Designing a nanobody against a LuxR family regulator

The surface this nanobody covers is a mostly helical patch, edged by loops, on a regulatory LuxR family protein from Actinomycetes. It mixes arginines and glutamates with histidines, small polar residues and a few hydrophobic ones.

The target sequence: MAYALEESLAPTPPPPANEATAPLTRRERQVADLVARGMTNNEIAAELTISRRTAEGHVEHILTKLGFTSRAQIAAWAARHHEPEARNGSLSAP

The starting nanobody: QVQLQESGGGSVQAGGSLRLSCVASGSSIIDFLVDWYRQAPGKQRELVAGIGTRGKTEYGDFVKGRFTISRDNAKNTVYLQMDSLKPEDTAVYYCAALNLPYAENDDWYWGHGTQVTVSS

The two are predicted to dock like this:
Amino acid sequence: MAYALEESLAPTPPPPANEATAPLTRRERQVADLVARGMTNNEIAAELTISRRTAEGHVEHILTKLGFTSRAQIAAWAARHHEPEARNGSLSAP
Amino acid sequence: QVQLQESGGGSVQAGGSLRLSCVASGSSIIDFLVDWYRQAPGKQRELVAGIGTRGKTEYGDFVKGRFTISRDNAKNTVYLQMDSLKPEDTAVYYCAALNLPYAENDDWYWGHGTQVTVSS
């Protein structure tokens, strides 16, 4: 510890990270969205260019973070908190 | 940063047992995924066993119930109990850990490995 007190901390308190709607990390959000699309751990790994072990670890951590026990719960949660990245043009335009 | 140090390797006759330890320093591993991998000469590195933050375990198919992975977060240590060892288990065994809250990619930390030699 450089200081006994962290008095140098700015007046920017950290937001609560463990609420039910607390933000997932960027990677965890990507994984949750892929789970919502029905992808397996192997498919997620291929999509993100990571190992299956890492993809599985993220899914398990998301379950813990959100208080869920199943991938279906992640999918339902992601649908309610989905960022609009599903482009209508990608299916209707070449 | 976390550093991983394996120990417990050595020579044993077939049918024997060894217990490997992976001691972490520099950071708590409570939120880490921790795996044991092995690599024999001329072969690819392969998963032996893994243990998640909630204690969920996974084993390579070749293990067939002979090995048990466990973690003791209070000692910052992961163990691999290896029973009924066979000559084909001869390899360097590596501990690897992934810090899940901060892992965007395969940012695994690796130990230096410990040699396991099983003679017939």

Residues are numbered sequentially along each chain, without an antibody numbering scheme, and CDR1, CDR2 and CDR3 are the nanobody's binding loops. Every complex here is a computed model, and every outcome is a prediction rather than a measurement. A script chooses the swaps, always in the binder, and each trial is built on and compared with the running best.

1. The first swap is L33M, in CDR1, where the leucine rests against the target's R53. The variant ranks higher and becomes the running best. Methionine keeps that contact and also reaches the target's G57. Glycine leaves an exposed spot on a helix, and a longer, more flexible side chain probably covers it better.

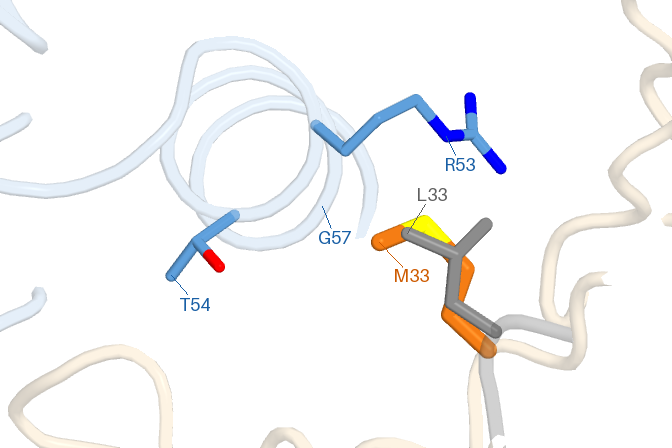
L33M beside the target's R53, T54 and G57, with the old side chain gray, the new one orange and target residues blue. The close-ups each come from a single predicted structure, whose polar contacts are dashed; the text follows the consensus of the predictions, so the two can differ.

2. P101D and D106T come together in CDR3. The proline lies against the target's H61, while the aspartate nestles against I50 and S51 and hydrogen-bonds to T54 and to both the backbone and side chain of S51. Predicted affinity falls sharply, and the model cannot place the binder reliably. Losing the proline's stiffness or the aspartate's hydrogen bonds could each be responsible.

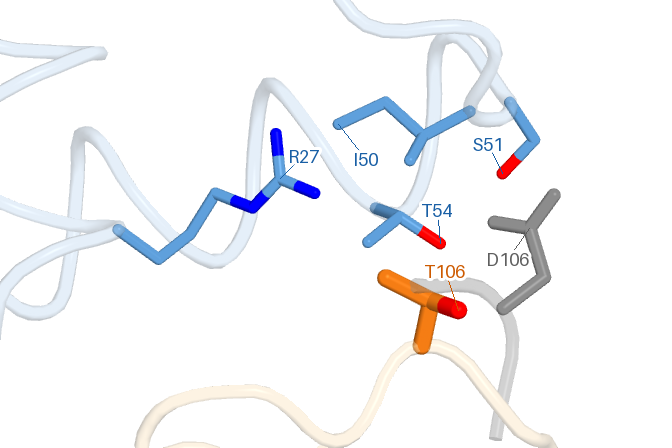
D106T with the target's R27, I50, S51 and T54.

3. Next are K56H, in CDR2, and D106N. The lysine forms salt bridges with the target's E56 and E60, and the aspartate bonds to its S51 and T54. This design ranks far lower, with no trustworthy binding position. Histidine is shorter than lysine and mostly neutral, and asparagine is uncharged, so either swap may weaken a polar attachment.

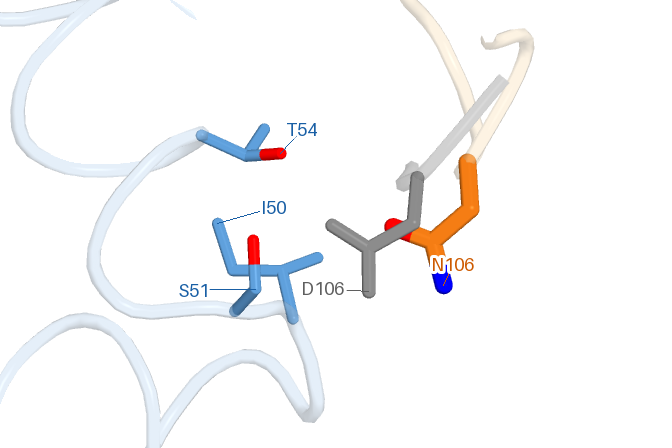
D106N, laid onto the earlier design's pose, with the target's I50, S51 and T54.

4. D31N changes a CDR1 aspartate that only grazes the target's H61. Predicted affinity is essentially unchanged, and the swap is not kept. The asparagine makes no lasting contact with the target, which suggests that the charge here contributes little.

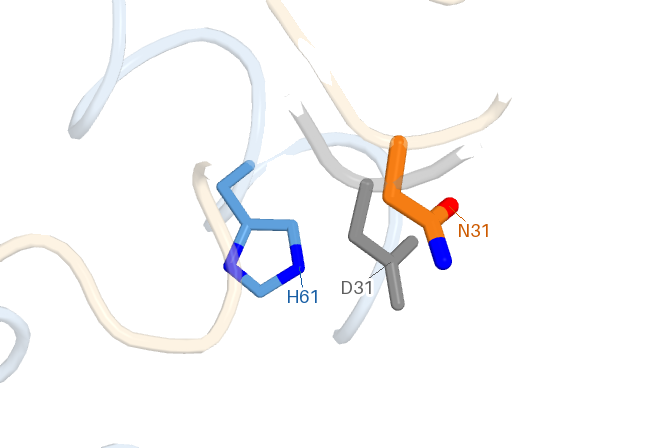
D31N near the target's H61.

5. E58D shortens a CDR2 glutamate that pairs with the target's R52 and R53 but also sits near the like-charged E56. The variant ranks about level with the running best, which stays. Aspartate keeps the R53 salt bridge, gives up R52 and remains near E56. Elsewhere, the binder's P101 gains a backbone hydrogen bond to the target's T25, and its K56 loses the bridge to E60. These changes may roughly cancel.

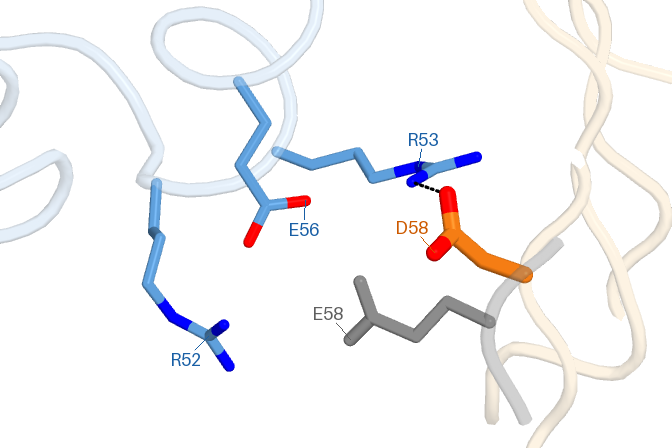
E58D with the target's R52, R53 and E56.

6. This trial combines K56R with W108R, in CDR3. The lysine bridges to the target's E56 and E60, and the tryptophan leans on its R53 and hydrogen-bonds to T54. The result is expected to be a stronger binder, and both swaps are carried forward. R56 lies along E56 and keeps that salt bridge, while R108 sits near the target's R53, a like charge that ought to repel it. The binder's D31 and L100 also settle against the target's H61 and H58, respectively. A better overall fit may explain the gain, but neither swap can be credited alone.

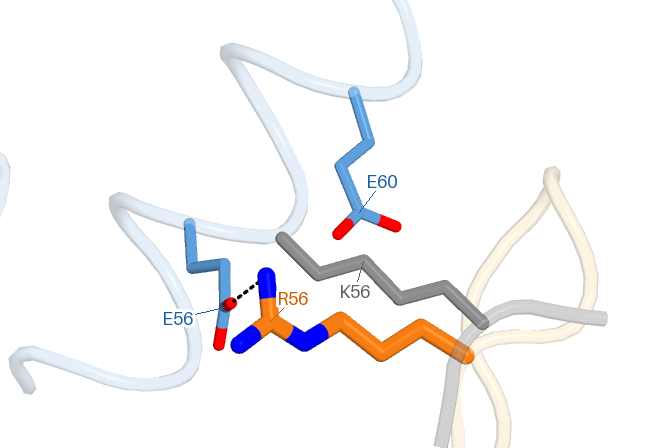
K56R with the target's E56 and E60.

7. N105A trims a CDR3 asparagine that, in the running best, just brushes the target's R27, I50 and T54. Predicted affinity drops steeply. Alanine brushes the same residues, so the contacts do not explain the loss. One possibility is that asparagine helps hold the shape of the loop.

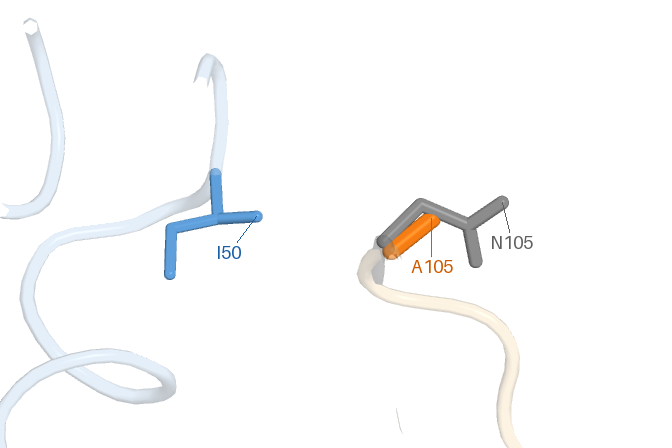
N105A near the target's I50.

8. A103L and D106R both put larger side chains into CDR3. The alanine makes a backbone hydrogen bond with the target's R27, and the aspartate bonds to its S51 and T54. The pair ranks far lower, and no dependable complex emerges. Arginine reverses the charge and cannot accept hydrogen bonds as aspartate does, while leucine may crowd the loop. Their effects cannot be separated.

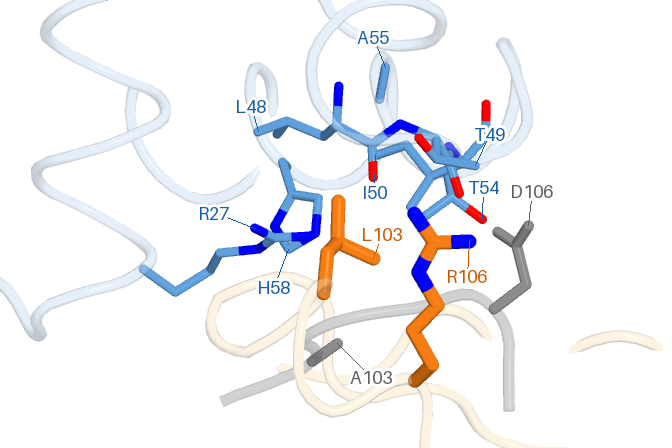
D106R and A103L, laid onto the earlier design's pose, with target residues including R27, I50, T54 and H58.

9. R56K restores lysine where arginine pairs with the target's E56, and D106N again replaces the aspartate at the target's I50, S51 and T54. This variant is expected to be a weaker binder. Lysine bridges to E56 and E60, and asparagine retains the aspartate's contacts, hydrogen bonds included. A neutral amide generally accepts such bonds less strongly than a carboxylate, which could explain the decline, though the lysine may share in it.

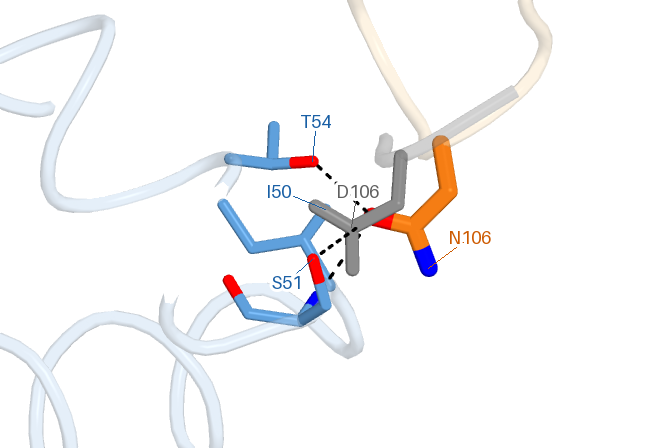
D106N with the target's I50, S51 and T54, the old binder laid onto the new pose.

10. Y102L replaces a CDR3 tyrosine that rests on the target's T25. The design ranks lower. Leucine has no steady contact with the target, so the reach and broad face of the aromatic ring seem useful at this edge of the site.

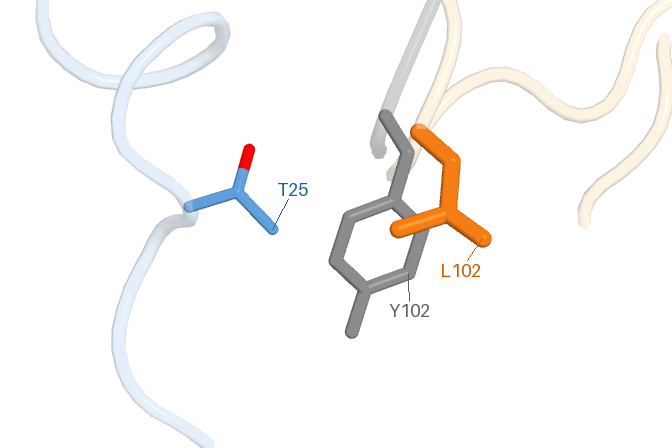
Y102L near the target's T25.

11. E58D returns, now in a binder carrying R56 and R108. As before, the glutamate pairs with the target's R52 and R53 and lies near E56. Predicted affinity rises, and this becomes the running best. Aspartate again holds R53, lets go of R52 and stays close to E56. The local contacts match those in trial 5, so they do not account for the different result. The value of the shorter acid apparently depends on the binder around it.

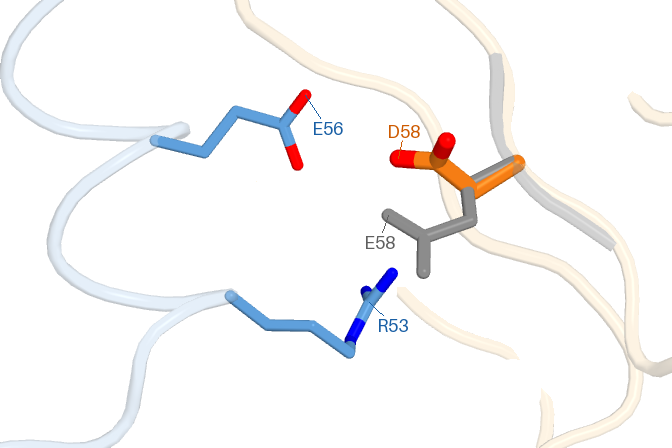
E58D with the target's R53 and E56, the old binder laid onto the new pose.

12. E104G removes a CDR3 side chain that forms a salt bridge with the target's R26, at a position whose backbone bonds to R27. The variant is expected to be a much weaker binder. Glycine hardly meets R27, and although the binder's N105 now touches the target's I50, its D106 loses hold of S51. Beyond the missing charge pair, a more flexible backbone probably unsettles the neighboring part of the loop.

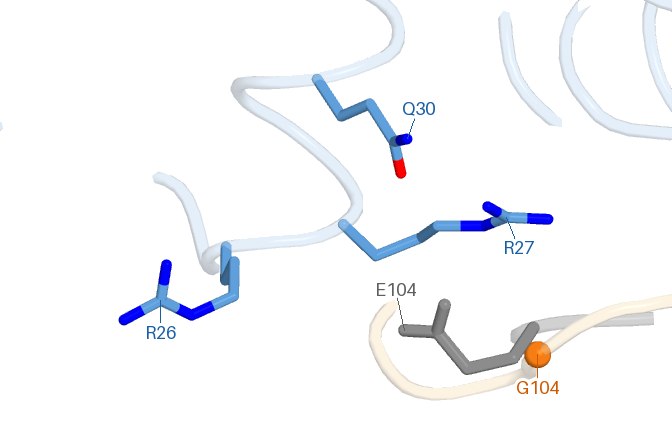
E104G with the target's R26, R27 and Q30.

13. G55K adds a long, positive side chain to CDR2, where glycine makes a backbone hydrogen bond with the target's E60. The ranking barely moves, and glycine stays. Lysine only skims E60 and forms no salt bridge. Placing opposite charges near each other is evidently no guarantee that they will pair.

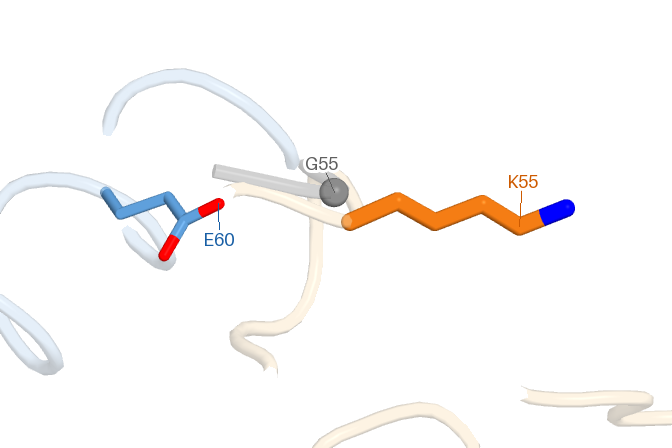
G55K near the target's E60.

14. D31I and D106L exchange acids for hydrophobic side chains. D31 now lies against the target's H61, and D106 still bonds to its S51 and T54. Predicted affinity falls a long way, and the binder's placement becomes uncertain. Leucine's side chain cannot hydrogen-bond, making it the likelier cause, but isoleucine at 31 is not tested alone.

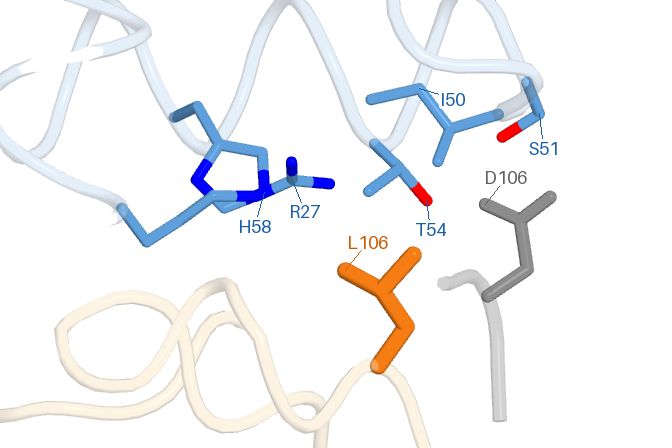
D106L, laid onto the earlier design's pose, with the target's R27, I50, S51, T54 and H58.

15. T53L and R54E alter neighbors in the binder's CDR2. The threonine touches the target's H61 and hydrogen-bonds to its backbone. The arginine stretches across the target's E60, L63 and T64, bonding to the backbone of F68 and, through its own backbone, to E60. The design ranks far lower. Leucine touches H61 without the hydrogen bond, and glutamate engages only T64. Among other shifts, the binder's D31 leaves H61 and its E104 loses the R26 salt bridge. The missing threonine hydroxyl and a new negative charge near E60 are both plausible causes.

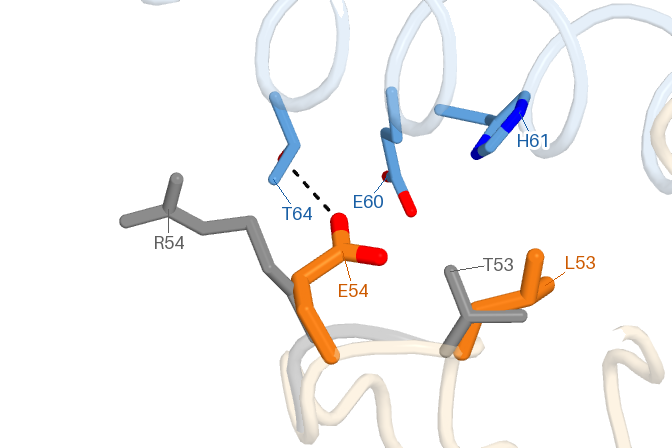
R54E and T53L with the target's E60, H61 and T64, the old binder laid onto the new pose.

16. R54M is paired with R56K. The binder's R54 spans the target's E60, L63 and T64 and bonds to F68, while its R56 bridges to E56 and makes a backbone bond with E60. Predicted affinity holds about steady, and neither swap is adopted. Methionine preserves the arginine's contacts apart from F68, and lysine keeps its predecessor's bonds while also resting on E60. Position 54 may therefore depend more on a long side chain than on a positive charge.

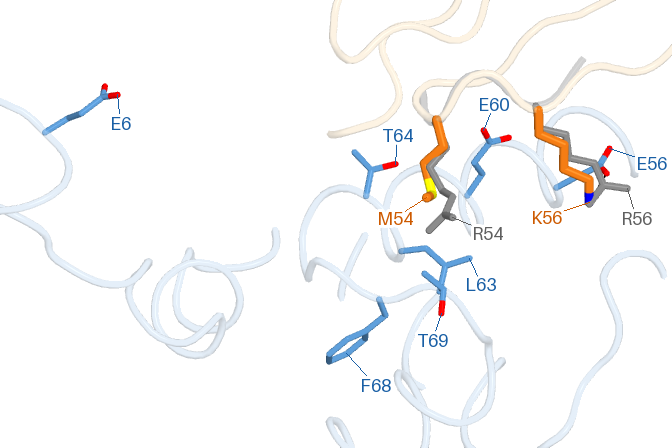
R54M and R56K with target residues including E56, E60, L63, T64 and F68.

17. L98Q puts a polar side chain in place of a CDR3 leucine that sits against the target's T54. This one ranks lower. Glutamine keeps the contact and adds a hydrogen bond to T54. The binder's L100 and A103 gain backbone bonds to the target's H58, but L100 no longer packs against it. The new bonds may not repay the lost hydrophobic contact and the cost of taking an amide out of water.

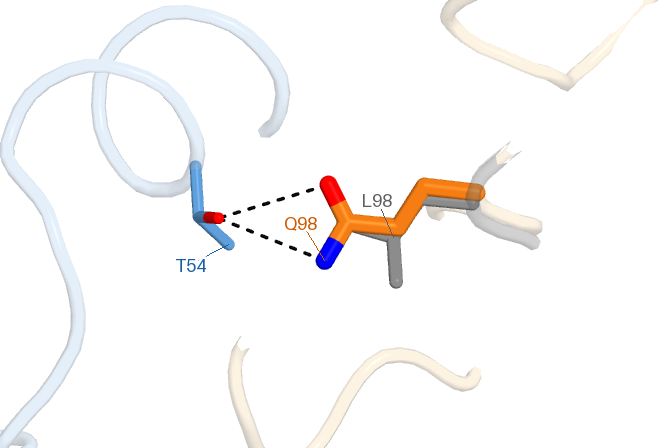
L98Q beside the target's T54.

The best design overall is the one from trial 11, carrying L33M, K56R, E58D and W108R. It ranks far higher than the starting nanobody, and its interface is modeled with confidence.

Its sequence: QVQLQESGGGSVQAGGSLRLSCVASGSSIIDFMVDWYRQAPGKQRELVAGIGTRGRTDYGDFVKGRFTISRDNAKNTVYLQMDSLKPEDTAVYYCAALNLPYAENDDRYWGHGTQVTVSS

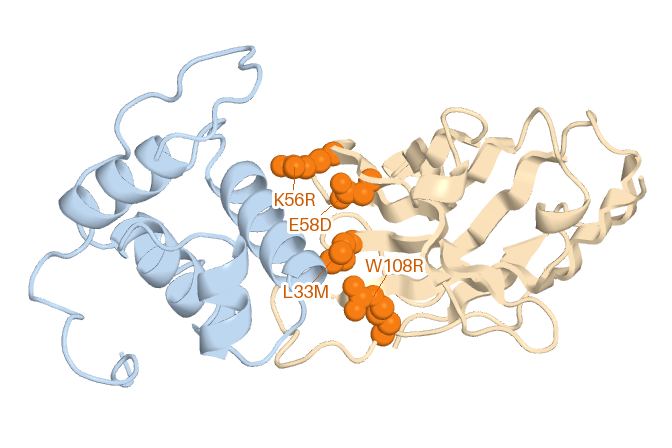
The whole final complex, with the target pale blue, the binder pale orange and side chains that differ from the start as orange spheres.

So what does this target want? In CDR3, the predictions favor aspartate at 106 to bond with the target's S51 and T54, glutamate at 104 to meet R26, and asparagine at 105 despite its slight contacts. Every variant that replaces D106 ranks lower, although each carries a second swap. The models also prefer tyrosine at 102 against the target's T25 and leucine at 98 against T54, with the binder's L100 and P101 covering H61.

Around the target's R53, the predictions favor methionine at binder position 33 and an acid at 58, with aspartate ahead once R56 and R108 are present. The binder's D35 also pairs with R53 but is never varied. In CDR2, the higher-ranking designs keep threonine at 53 against the target's H61, a long arginine or methionine at 54 across L63 and T64, and arginine or lysine at 56 facing E56.

The predictions argue against stripping the side chains at 104 or 105, making 98 polar, or combining a hydrophobic 53 with an acidic 54. They also give reason to distrust an added hydrogen bond or a nearby opposite charge until the whole interface has been modeled with it.